# Editing a minibinder against a spore coat protein U domain

The target is a spore coat protein U (SCPU) domain-containing protein from Acidiphilium, possibly just one domain of it.

Target sequence: MRWFLIAGFGILAATSPAAASLLNATCSLSATALAFGIYAPGARSADTASGSVTVTCTALLAVSGSYQLTASTGNAGTYTARQMSGTPTTLAYQLYTNASDSVVWGDGSGGTGVISGSFPLFILSSSQTLQFYGAIPPEQNIDAGSYSDVIIVTIEY

Starting binder, 67 residues: DNKLKAVAILFYIRSEDDDNGEIDELIKEFGKMKMDSPEDAMKKFEEFMKKIEEAEKKREERKKARQ

Structure prediction before any mutation:
Amino acid sequence: MRWFLIAGFGILAATSPAAASLLNATCSLSATALAFGIYAPGARSADTASGSVTVTCTALLAVSGSYQLTASTGNAGTYTARQMSGTPTTLAYQLYTNASDSVVWGDGSGGTGVISGSFPLFILSSSQTLQFYGAIPPEQNIDAGSYSDVIIVTIEY
Amino acid sequence: DNKLKAVAILFYIRSEDDDNGEIDELIKEFGKMKMDSPEDAMKKFEEFMKKIEEAEKKREERKKARQ
């Protein structure tokens, strides 16, 4: 098995409605994969990559508002030590909210950040694309093969 | 409910040698794909891995034909 199927959700209690627009907006997400390419075991620097999330909201008329994008922990179950699964070993990696790879992308807990955005007043539809970043630390002792992880991105608005 | 979910699949593929660049191109193509749901992401990843396996098999056949 070269990859894992992970069905992970943040379990959240129902919450009160936030401040509403004049009409209810409905938002959807899509994201690119994050492909790190070929990892060279002898490399002295991190292997980095970026991906994007596209947020599309629709409404007849929407008042300006903000949103947050959170990322799940993935296979590791923690934000501090994300890892991709392979056979028979794992490969450490991390996700960041910023291009300088300094703020871990998570749910805002434990020093992690979220990716934030906002929509101005719009009619019918508005769409935005936001970047996220990843890095694989160098000099890991791994077996040849493929490594993967599944991250669930959640929008809160 | 204002919460929506999307899945991004992250991967790394280590190969011995990519003699004609086919695997590099497959990786680049996959990295640009949009993923709209966990089910969509897994389907696209499975198709991608099949293409990688096929490319690796062809590479091994070329290697043996040269011996």

The site centers on two stretches of target strand and loop, C27 to P41 and I142 to Y157. The binder lays two strands along them, with helices alongside. All structures and binding outcomes here are computed predictions, not measurements. Each mutant carries one edit to the binder and is compared with the best design so far.

## 1. L10P

Does L10P impair predicted binding? No, it improves it, and the edit is carried forward.

In the loop between the binder's strands, L10 packs against target L34, F36, Y93 and L95 and forms a backbone hydrogen bond with D149. Proline instead touches target A33 and bonds to the backbone of L34. The pose shifts, and binder K3 reaches target L23 and A25. Proline's rigidity may suit this loop, though the rearrangement obscures the cause.

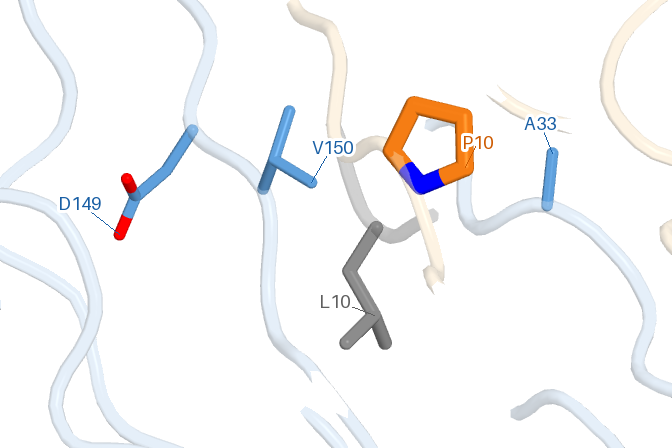
L10P near target A33, D149 and V150, with the old binder overlaid on the new pose (old side chain gray, new orange, target blue). Throughout, dashed lines are the polar contacts of just the one model drawn; the text follows the consensus of the predictions, so the two can differ.

## 2. P10G

Is P10G harmful or helpful? Very harmful, the prediction suggests.

The mutant has no reliable placement on the target. Glycine is more flexible than either proline or leucine and offers no side chain for packing, which may leave the loop unsettled.

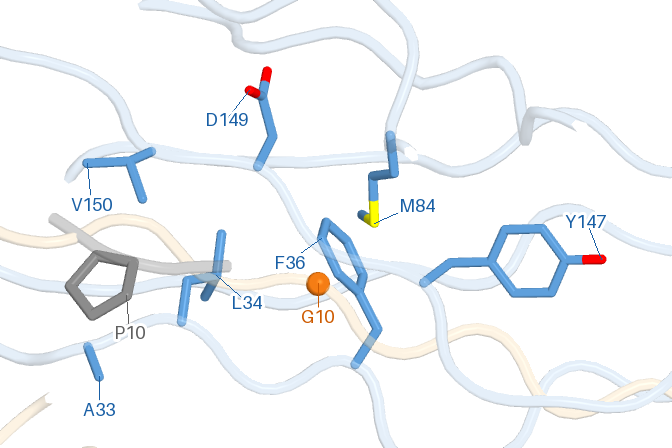
P10G overlaid on the earlier pose, near target A33, L34, F36 and D149.

## 3. K5L

How would you describe the expected impact of K5L on binding? Strongly negative.

K5, in the binder's first strand, packs against target I155 and hydrogen-bonds to its backbone. Leucine touches target L29 instead, and binder K3 loses its contacts with target L23 and A25. This end of the binder seems to lose its anchoring.

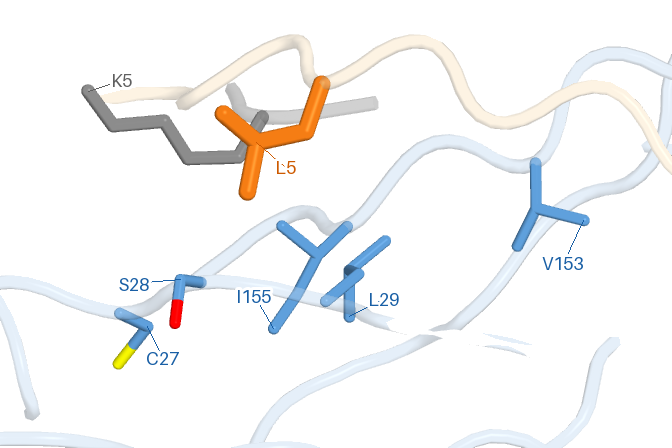
K5L near target C27, L29, V153 and I155.

## 4. V7W

Tighter or looser binding after V7W? Much looser, as modelled.

V7, also in the first strand, rests against target L29 and A31 and pairs with the backbone of V153. With tryptophan, no dependable pose emerges. Its double ring is probably too large for the space.

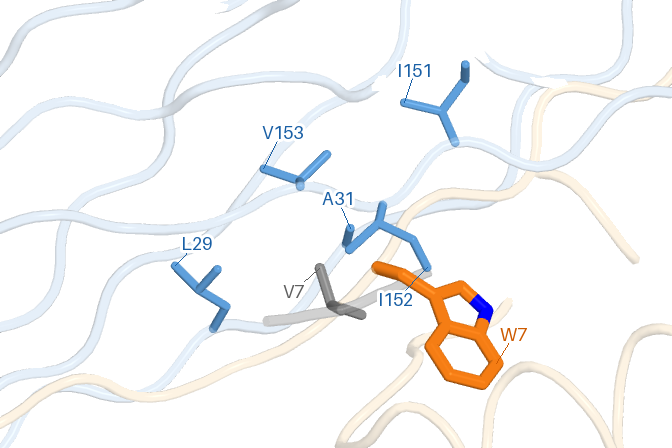
V7W overlaid on the earlier pose, near target L29, A31 and V153.

## 5. S15D

How does S15D stack up against the best design so far? Far behind in predicted binding.

S15, just past the binder's second strand, touches target I142 and hydrogen-bonds to the backbones of D143 and G145. The mutant's position is uncertain. A negative charge may be unwelcome beside backbone carbonyls and the acidic D143.

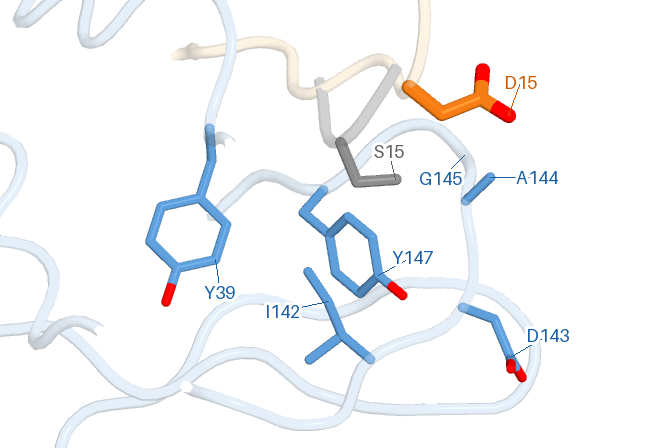
S15D near target I142, D143, A144 and G145.

## 6. D36Y

Is D36Y expected to impair binding? Yes, severely.

Binder loop residue D36 hydrogen-bonds to target S30, whereas tyrosine only packs against it. Binder P10 also loses target A33 and L34. The new contacts, including binder I13 against target L91, apparently cannot compensate.

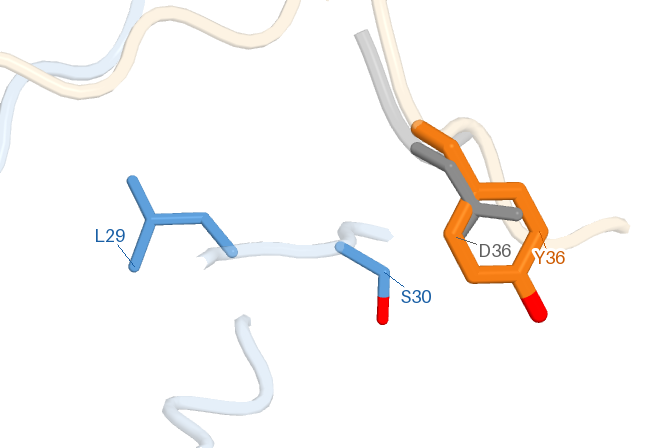
D36Y beside target L29 and S30.

## 7. F30I

Is F30I helpful or harmful? Very harmful to modelled binding, apparently.

F30 reaches from the binder's first helix to target A33, which the shorter isoleucine only grazes. Binder K5 and S15 also stop packing against target I155 and I142, so the ring may help position the binder as a whole.

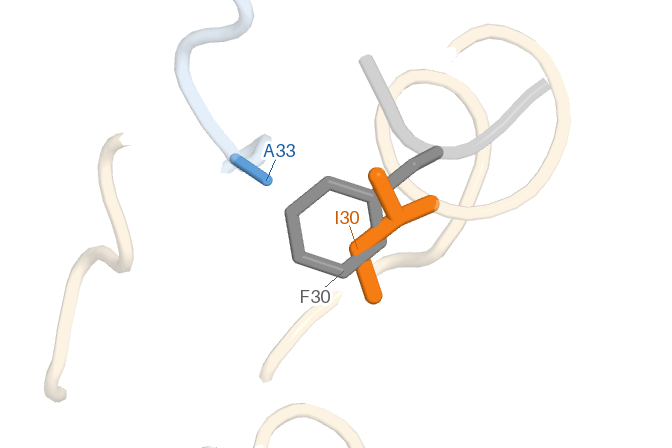
F30I beside target A33.

## 8. K34W

What impact is K34W likely to have on binding? A strongly negative one.

Binder loop residue K34 hydrogen-bonds to target T54. Tryptophan replaces its flexible, amine-tipped chain with a rigid ring system that probably cannot make the same bond, and the complex cannot be modelled with confidence.

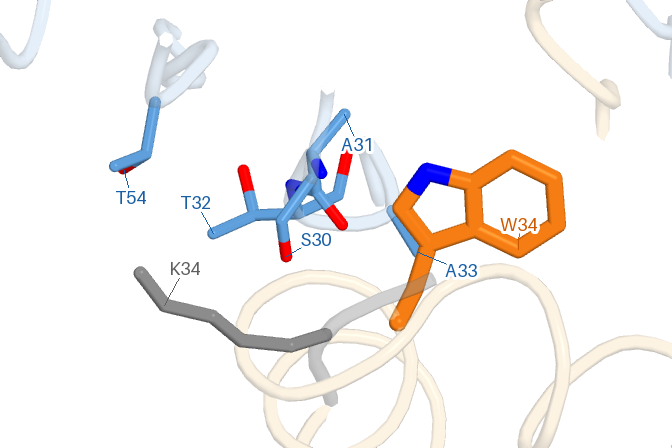
K34W overlaid on the earlier pose, near target T32, A33 and T54.

## 9. V7F

Is binding predicted to be tighter or looser after V7F? Far looser.

Like tryptophan, phenylalanine leaves the binder without a trustworthy pose. Both are hydrophobic, so the likely problem is fitting a ring where valine meets target L29 and A31.

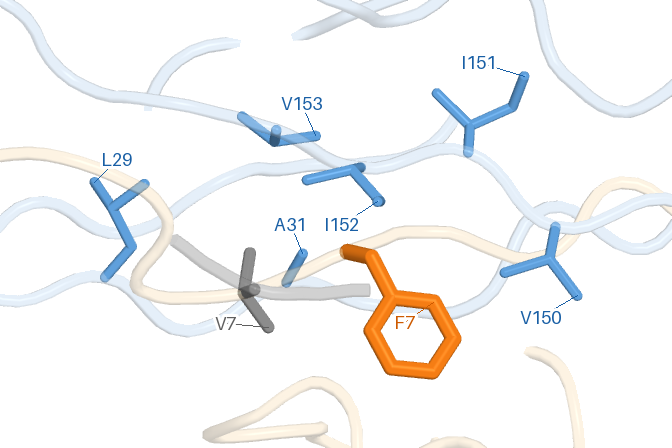
V7F near target L29, A31, I151 and V153.

## 10. A6I

Where does A6I stand against the best design so far? Far behind on computed binding.

A6, in the first strand, only brushes the target. Isoleucine packs against target I152, but binder K3, V7 and P10 lose their packing on target L23, A31 and A33, respectively. The added bulk may nudge the strand out of place.

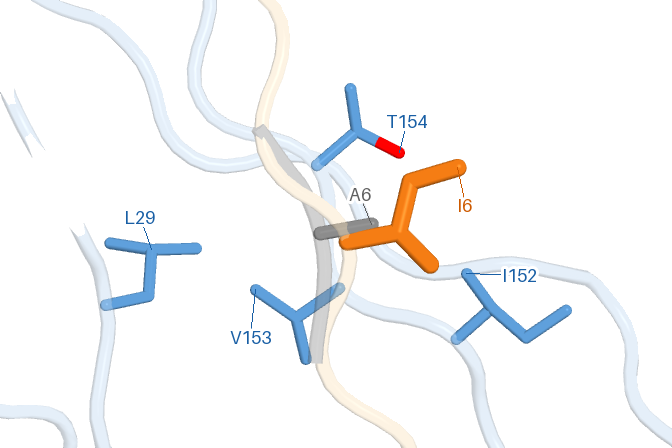
A6I near target L29, I152, V153 and T154.

## 11. A8I

Does A8I impair modelled binding? No, binding improves, and the edit joins L10P.

A8, farther along that strand, makes little contact. Isoleucine reaches target W105, F132 and V153 and pairs with the backbone of I151, plausibly filling a hydrophobic pocket. The pose shifts again: binder L4 engages target I155, while binder K3 releases target L23 and A25.

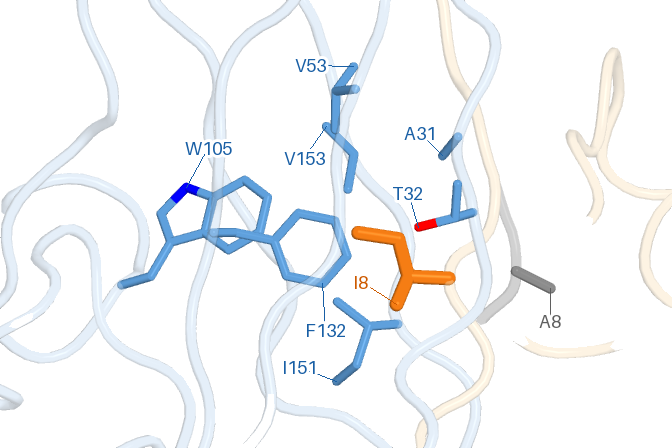
A8I near target W105, F132, I151 and V153, with the old binder overlaid on the new pose.

## 12. K34Y

Is K34Y harmful or helpful? Very harmful, according to the prediction.

Binder K34 still hydrogen-bonds to target T54, and tyrosine, like tryptophan, yields no credible pose. A hydrogen-bonding group on a ring seems a poor substitute for lysine's charge and flexible reach.

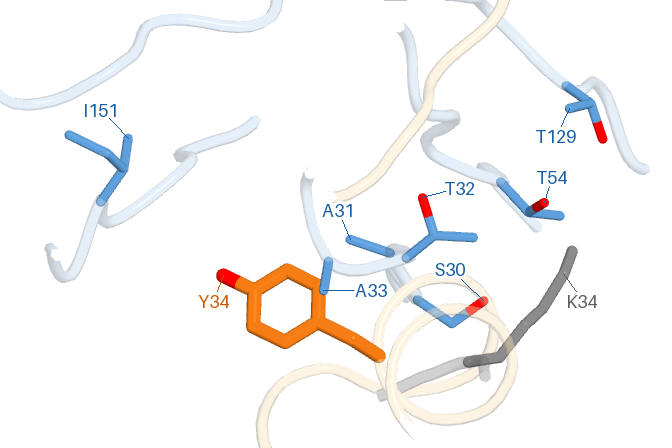
K34Y overlaid on the earlier pose, near target T32, A33 and T54.

## 13. F11M

How would you describe the predicted effect of F11M on binding? Negative, most likely.

F11, in the second strand, covers target A33, L34, A35 and S148. Methionine keeps the backbone bonds to target L34 and F36 but packs only against A35. A flat ring probably covers this surface better than a slender chain.

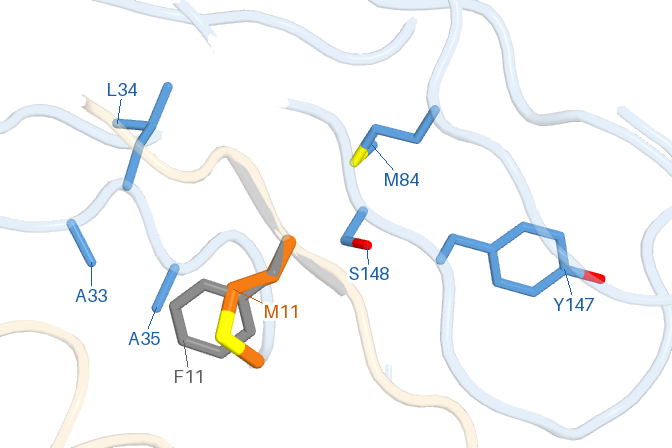
F11M near target A33, L34, A35 and S148.

## 14. I13Y

Tighter or looser binding after I13Y? Much tighter, by prediction, so the edit stays alongside L10P and A8I.

I13, in the second strand, packs only against target S146. Tyrosine adds target I38 and G145, plus backbone bonds with G37 and Y39. Binder S15 also bonds to target Y39 and binder N20 meets target I38, although binder F11 trades its packing on target A33 to A35 for S146. The broad ring may help seat the strand between both target stretches.

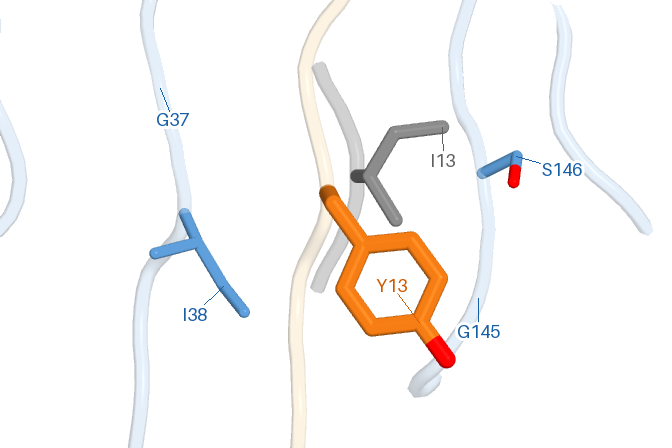
I13Y near target G37, I38, G145 and S146.

## 15. Y12H

How does Y12H compare with the best design so far? Roughly level in expected binding, so Y12 stays.

Y12, in the second strand, nestles among target F36, Y39, M84, L91 and I136. Histidine keeps these contacts and the backbone bond with target Y147. It loses packing on target I142 and Y147 but hydrogen-bonds to the backbone of G37, which may balance the loss.

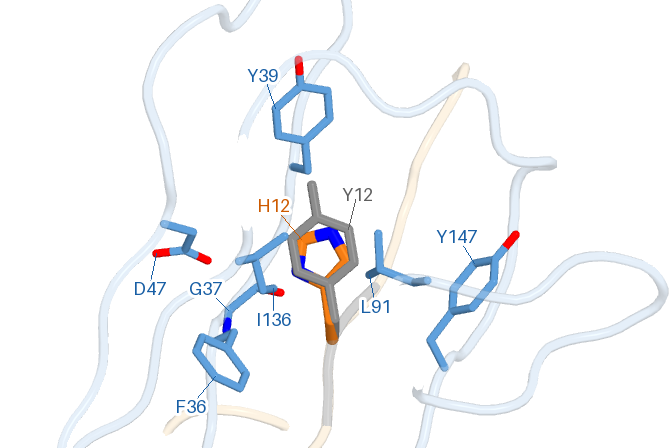
Y12H near target F36, G37, Y39, L91 and Y147.

## 16. K3W

Does K3W impair predicted binding? Yes, greatly.

K3, in the binder's opening loop, packs against target S28 and bonds to the backbone of L29. Tryptophan makes no lasting contact, and binder N20, M35 and M42 lose packing on target I38, T32 and V150. The contacts do not explain why the effect spreads so far.

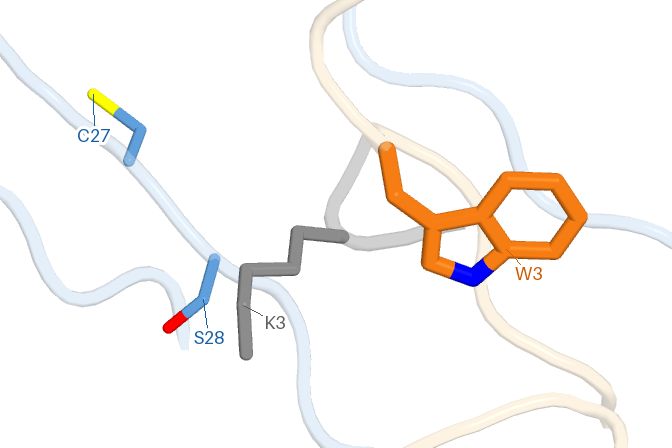
K3W beside target C27 and S28.

## What this target wants

The best design combines L10P, A8I and I13Y. It has a confidently modelled interface and is predicted to bind far better than the start.

Final binder: DNKLKAVIIPFYYRSEDDDNGEIDELIKEFGKMKMDSPEDAMKKFEEFMKKIEEAEKKREERKKARQ

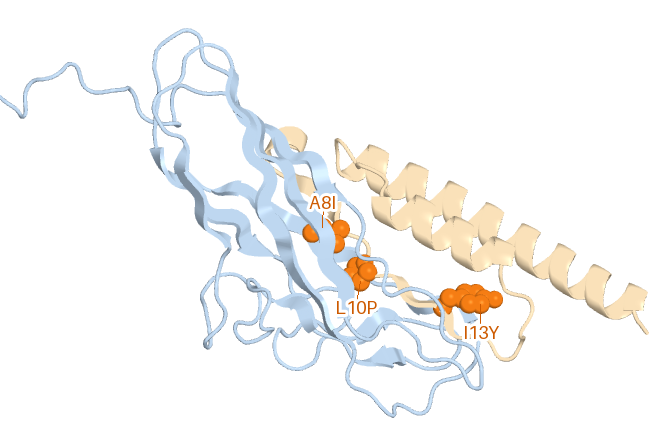
The final complex, with the target pale blue, the binder pale orange and changed side chains as orange spheres.

The predictions favor a binder whose backbone pairs with both target stretches, with positions 8 to 14 carrying much of the interface. They favor isoleucine at 8, reaching target W105 and F132, and proline at 10, which finally sits against target L34, M84 and Y93. Rings suit the next three positions: phenylalanine at 11, tyrosine or histidine in the hydrophobic pocket at 12, and tyrosine at 13 beside target I38.

Around this core, they favor keeping binder A6 and V7 small, F30 aromatic, and K3, K5, S15, K34 and D36 polar. They disfavor rings at 3, 7, 34 and 36, leucine at 5, isoleucine at 6 or 30, glycine at 10, methionine at 11 and aspartate at 15. Added bulk appears to help only where there is room for it without disturbing the backbone pairing.